User: The target is a cupin domain-containing protein from Pseudomonadota.

Target sequence: MHRVFSVGDQPWRNLRDLPGARGYEYKTISDESYTTAFNSELVRLQPGDHSVPHIEPWNHLLYFLSGSGEVTVEDRSWAVAEGTVCLVKAGERHSLRNPGPGDMVVFVVYDPPRLRDL

Starting nanobody, numbered sequentially: QVKLQESGGGLVQPGGSLRLSCASSVPVSSLAITGWYRQAPGKQRELVAGIYRKGLTFYADSVKGRFTISRDDAKNTVFLQMNSLTTEDTAVYYCNAFLEVGIDFTPYWGQGTQVTVSS

Structure prediction before any mutation:
């Protein structure tokens, strides 16, 4: 486990080839070497990036670090910006979009831990 | 469609053990996550345990150390070994799986099997 590190030195990993999402990128912040209770990531959406409404088996805590856009959970939508928190329960249908002009960066905690297939 | 069928529920005394089985109509190695949820009367359905396609397991805090999830890919079956049962474990136990298609995870549920812990 790296105890202290800069996320700026880590490369973004790309999810853009997955059906239903355009341009999603992520970086791992914490994984099972720290704890098995949850994992955490940074997620980036560039201008125009989005996901279609989809369901996932994880609870998501989304803390919007920069940028603005829109989150939809079930039948409701909210504008989001720096400092906004969105809580998504496992099994809830949700989507996220960044209409621009800048990058949207979100700190995400997954419970139970999310594994990314590489 | 993925079909899931639970078995192994029943009546057991406190401190006893049960093993639940969940048979899948598709290879369990093709399901992103397979696991168990439970619902006690008047309560919300809650996660008990899960196992990822690649084998990593996870558990609710209330069952850690007492329950073990495992998988037999040759039999397309997921198991939940439940030890040191208490009356608080009384619930209907549901097998659950998620099939990953792109960014979407489609949930599938079994019909449930009753576990009753009482003296």

All structures and binding outcomes here are computed, not measured.

What does p.Asp104Glu do in the binder's CDR3?

Model: The modelled interaction gets weaker. Asp104 rests against target His54 and hydrogen-bonds to the Ile55 backbone. Glutamate keeps the charge but yields no reliable pose, so its extra reach may fit poorly.

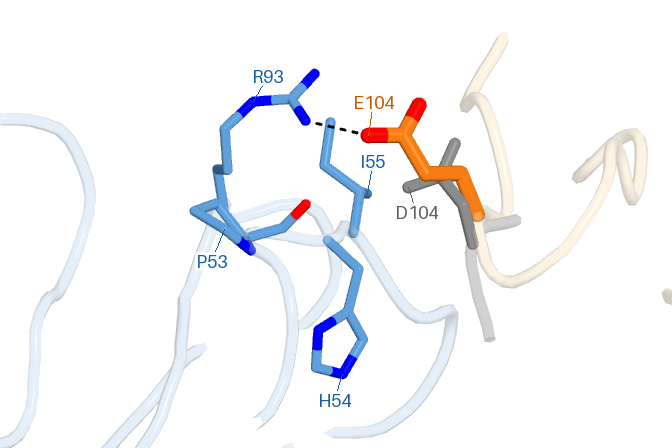
The p.Asp104Glu site beside target His54, Ile55 and Arg93, with the old side chain gray, the new orange and the target blue. Here and below, any dashes link polar atoms that lie close in one sampled model; some don't hold up in repeat predictions, and the text doesn't count them.

User: What about p.Tyr52Phe with p.Arg53Tyr in CDR2?

Model: The pair is inferior by the score, and its placement is uncertain. Tyr52 hydrogen-bonds to target Trp58 and the Pro113 backbone, while Arg53 has no consistent contact. Losing the hydroxyl may matter, but this round cannot separate the edits.

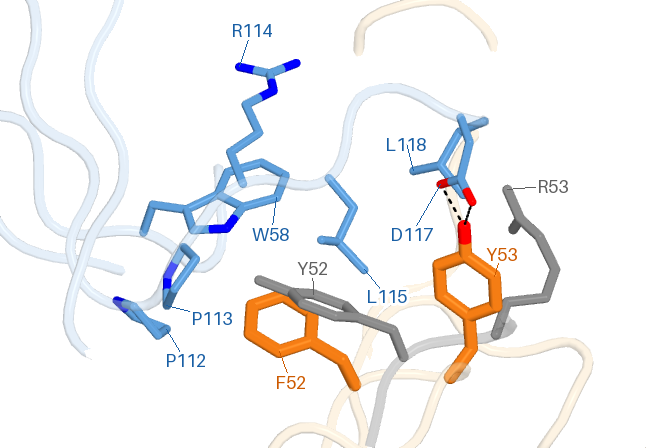
Edits p.Tyr52Phe and p.Arg53Tyr near target Trp58, Pro113 and Leu115.

User: And p.Ile103His in CDR3?

Model: It is expected to reduce affinity. Ile103 nestles against target Leu18, Gly20 and His54, whereas the histidine variant docks unconvincingly. A polar ring probably suits this patch less than a branched hydrocarbon.

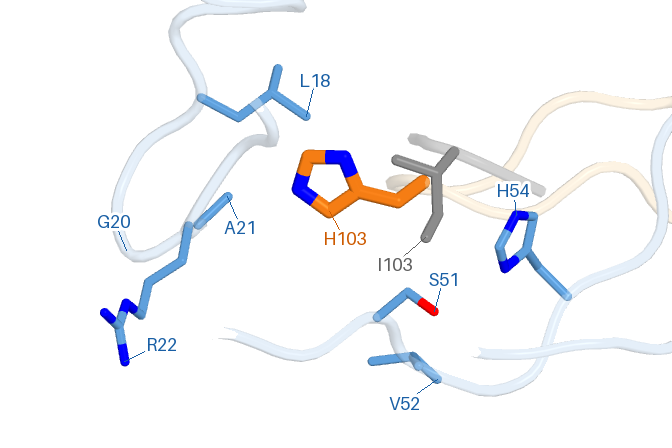
Edit p.Ile103His among target Leu18, Gly20 and His54.

User: How does p.Glu100Gln fare in the same loop?

Model: The modelled interaction gets stronger, making this the parent sequence. Glu100 has no lasting contact and Gln100 only grazes target Leu118. Contacts explain little, though removing a negative charge near target Asp117 might help.

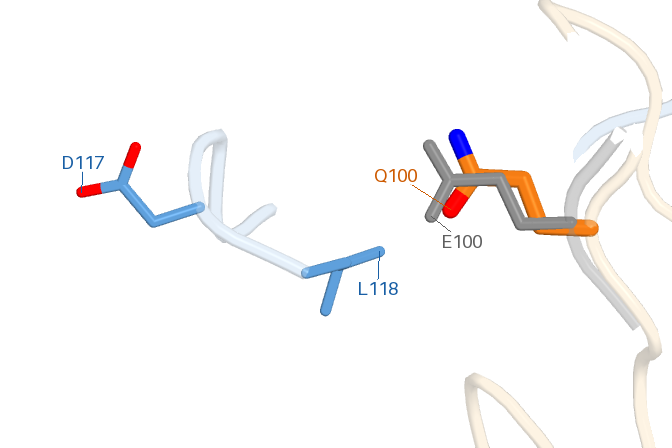
Edit p.Glu100Gln with target Asp117 and Leu118.

User: What does p.Asp104Glu do on this background?

Model: It is inferior by the score. Asp104 now adds a salt bridge with target Arg93 to its His54 and Ile55 contacts. Glutamate again gives no dependable pose, suggesting that charge alone is insufficient.

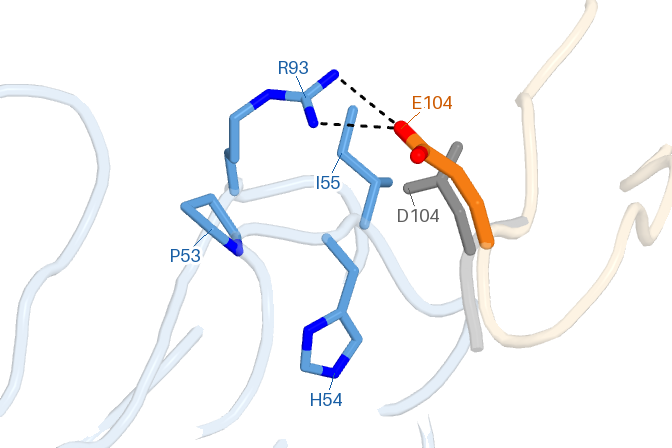
Edit p.Asp104Glu near target His54, Ile55 and Arg93.

User: What follows from p.Gly102Ser in CDR3?

Model: The modelled interaction gets much weaker, with no trustworthy pose. Gly102 merely brushes target Leu18 and Pro19. The loop may need glycine's backbone freedom or lack room for a side chain.

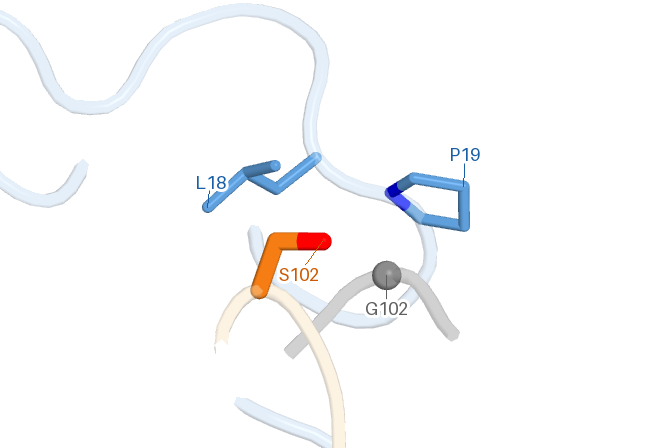
Edit p.Gly102Ser, laid onto the parent sequence's pose, beside target Leu18 and Pro19.

User: And p.Tyr52Phe alone?

Model: Expect reduced affinity. Tyr52 lies against target Leu115 and Leu118 while hydrogen-bonding to Trp58 and Pro113. Phenylalanine removes only the hydroxyl, yet the pose becomes uncertain, so those bonds probably help anchor CDR2.

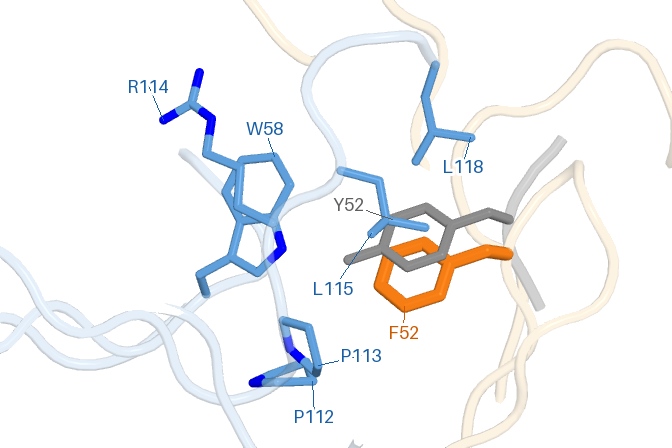
Edit p.Tyr52Phe among target Trp58, Pro113, Leu115 and Leu118.

User: Suppose p.Gly102Asn accompanies p.Asp104Glu?

Model: Together they are far inferior by the score. No reliable pose replaces the parent's contacts with target Leu18, Pro19, His54, Ile55 and Arg93. Both positions have suffered from single edits, so both may contribute.

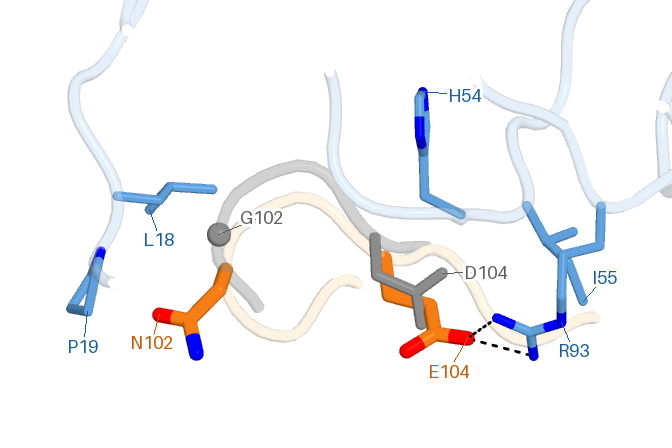
Edits p.Gly102Asn and p.Asp104Glu near target Leu18, Pro19, His54 and Arg93.

User: What about p.Phe98Trp in CDR3?

Model: This is expected to enhance affinity greatly, and joins Gln100 in the parent sequence. Phe98 contacts only target Pro57, while Trp98 spans Ile55, Glu56 and Pro57. The broader ring plausibly covers surface that phenylalanine leaves exposed.

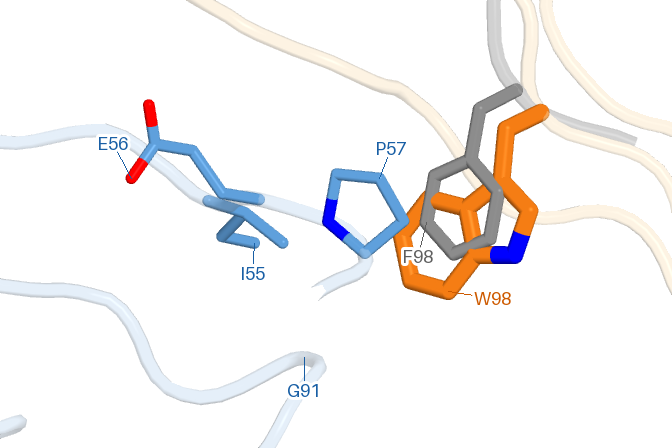
Edit p.Phe98Trp against target Ile55, Glu56 and Pro57.

User: How do p.Phe58Leu in CDR2 and p.Ile103Ser fare together?

Model: The modelled interaction weakens. Binder Leu58 keeps phenylalanine's contacts with target Pro112 and Pro113. Ser103, however, trades isoleucine's packing against Leu18, Gly20, Ala21, Val52 and His54 for glancing contacts, and binder Tyr52 loses its Trp58 bond. Lost hydrophobic bulk is a likely cause, though neither edit is isolated.

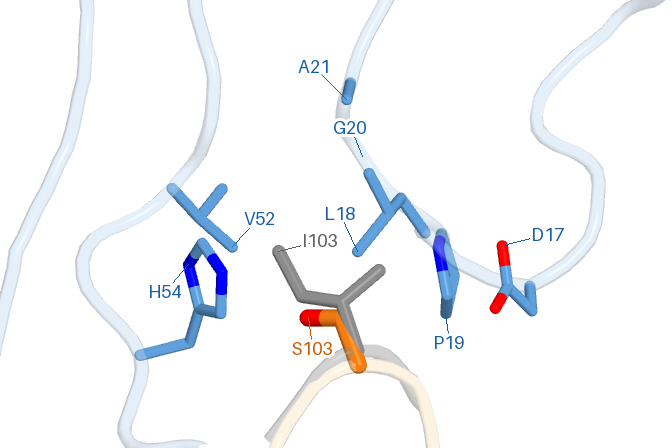
The p.Ile103Ser site near target Leu18, Gly20, Ala21 and His54.

User: And p.Tyr52Leu with p.Asp104Glu?

Model: By the score, this pair is inferior. Leu52 retains only the contact with target Leu115, and Glu104 holds nothing consistently. Binder Phe105 also loses its backbone hydrogen bond to target Ile55. New contacts from binder Leu56 and Pro107 apparently cannot offset disruption in both loops.

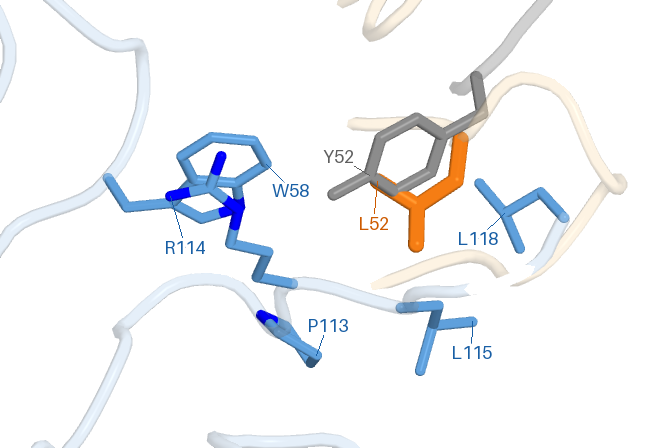
The p.Tyr52Leu site near target Trp58, Pro113 and Leu115.

User: What does p.Ile33Val do in CDR1?

Model: It should reduce predicted affinity. Ile33 sits against target Pro57 and Trp58, but valine scarcely reaches Pro57. One carbon shorter, it probably leaves a gap.

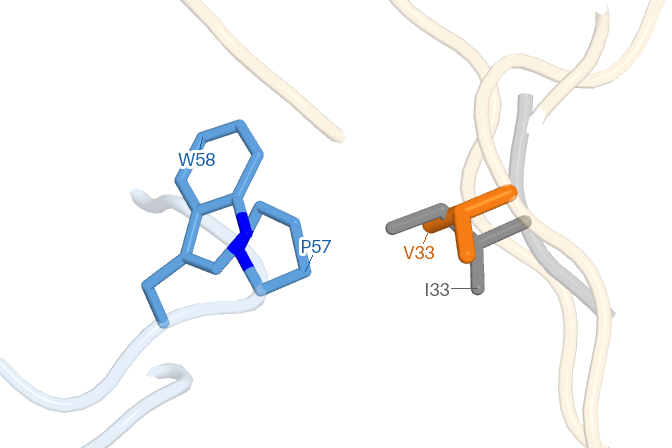
Edit p.Ile33Val facing target Pro57 and Trp58.

User: What about p.Leu56Lys in CDR2 with p.Val101Asp in CDR3?

Model: The pair is superior by the score, and both enter the parent sequence. Leu56 only skims target Leu115, whereas Lys56 lies along it and forms a salt bridge with Glu32. Neither residue at binder position 101 makes steady contact. The bridge is a plausible explanation, but lysine is not tested alone.

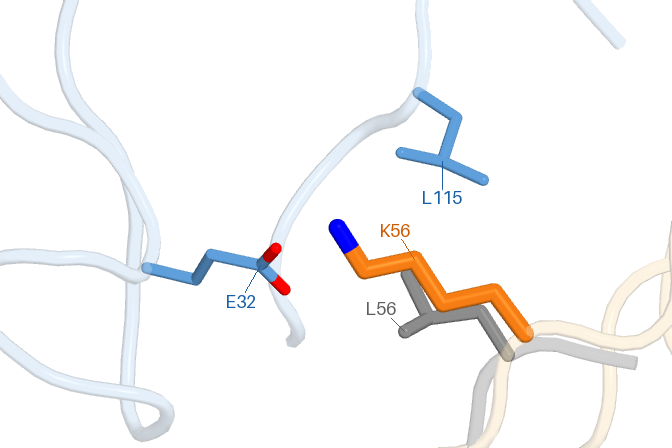
The p.Leu56Lys site with target Glu32 and Leu115.

User: And p.Lys54Asp in CDR2?

Model: The modelled interaction gets weaker. Lys54 contacts target Asp117 and Leu118 and hydrogen-bonds to the Asp117 backbone. Aspartate just grazes Leu115 and Leu118, and binder Phe105 loses Leu118 too. A short acid presumably suits this acidic neighbourhood poorly.

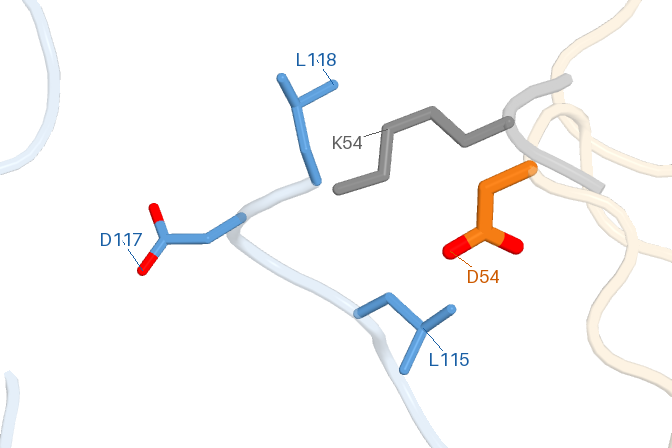
Edit p.Lys54Asp beside target Leu115, Asp117 and Leu118.

User: What comes of p.Tyr52Leu with p.Gly102Asp?

Model: A large reduction in affinity is expected, and the pose is unreliable. Leucine cannot make tyrosine's hydrogen bonds to target Trp58 and Pro113, and aspartate may crowd Leu18 and Pro19. Their shares are unresolved, but every variant replacing Gly102 shows a large setback.

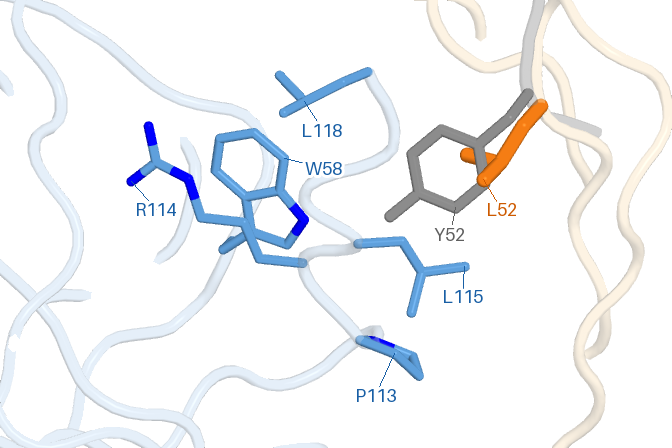
The p.Tyr52Leu site among target Trp58, Pro113, Leu115 and Leu118.

User: How about p.Ile33Met with p.Asp104His?

Model: The modelled interaction strengthens, so the parent sequence takes both. Met33 keeps target Pro57 but loses Trp58. His104 preserves the His54 contact and Ile55 backbone bond, and adds packing against Ile55, perhaps through its flat ring. Elsewhere, binder Ile103 gains target Ser51, while binder Lys54 loses its backbone bond to Asp117.

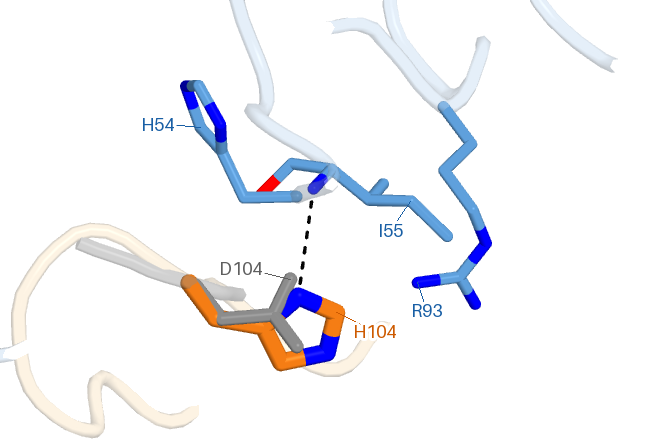
The p.Asp104His site with target His54, Ile55 and Arg93.

User: What if p.His104Asp restores aspartate while Met33 stays?

Model: The reversal is inferior by the score. Asp104 keeps target His54 and the Ile55 backbone bond but gives up the Ile55 packing, although binder Arg53 gains contacts with Leu118. This supports histidine's own contribution on this background, while methionine's remains unknown.

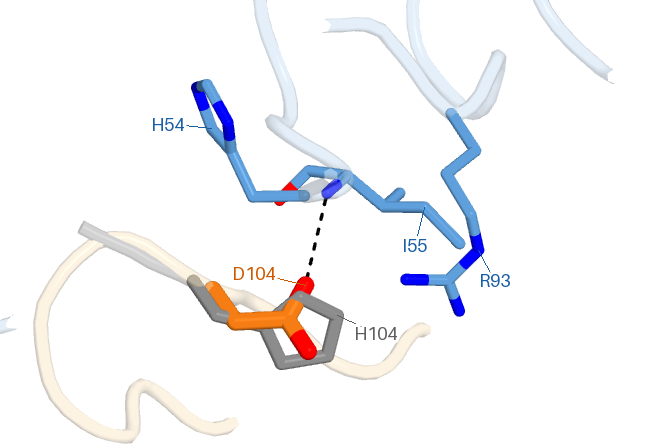
Edit p.His104Asp near target His54, Ile55 and Arg93.

User: Which design comes out best overall?

Model: The one carrying p.Ile33Met, p.Leu56Lys, p.Phe98Trp, p.Glu100Gln, p.Val101Asp and p.Asp104His. It is far superior to the start by the score, with a confidently predicted interface.

Final sequence: QVKLQESGGGLVQPGGSLRLSCASSVPVSSLAMTGWYRQAPGKQRELVAGIYRKGKTFYADSVKGRFTISRDDAKNTVFLQMNSLTTEDTAVYYCNAWLQDGIHFTPYWGQGTQVTVSS

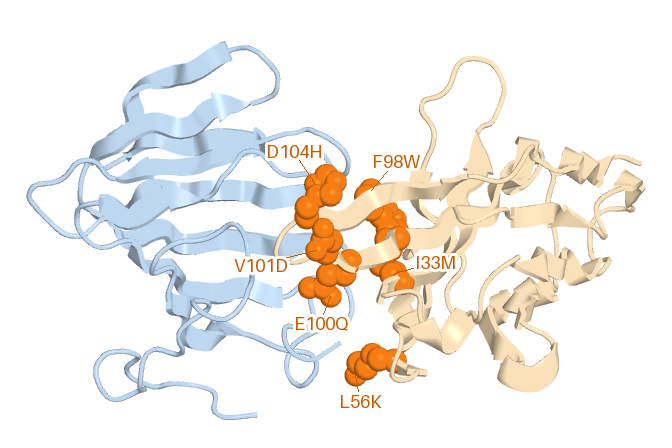
The final complex, with the target pale blue, the binder pale orange and side chains differing from the start as orange spheres.

User: What does this target want from a binder?

Model: The predictions favor broad coverage of the target's His54 to Trp58 loop. In the binder, that means a large aromatic Trp98, His104 against His54 and Ile55, and Phe105 pairing backbones with Ile55. Hydrophobic Ile103 covers the patch around target Leu18, next to a compact, flexible Gly102. Position 33 appears to need enough length to meet target Pro57.

In CDR2, they favor Tyr52, whose hydroxyl can bond to target Trp58 and Pro113. Binder Lys54 and Lys56 complement target Asp117 and Glu32, both forming salt bridges in the final model. Neutral glutamine is preferred to glutamate at binder position 100.

The models argue against replacing the binder's Gly102, removing the Tyr52 hydroxyl, shortening position 33 to valine, or introducing polar residues at 103, aspartate at 54 or glutamate at 104.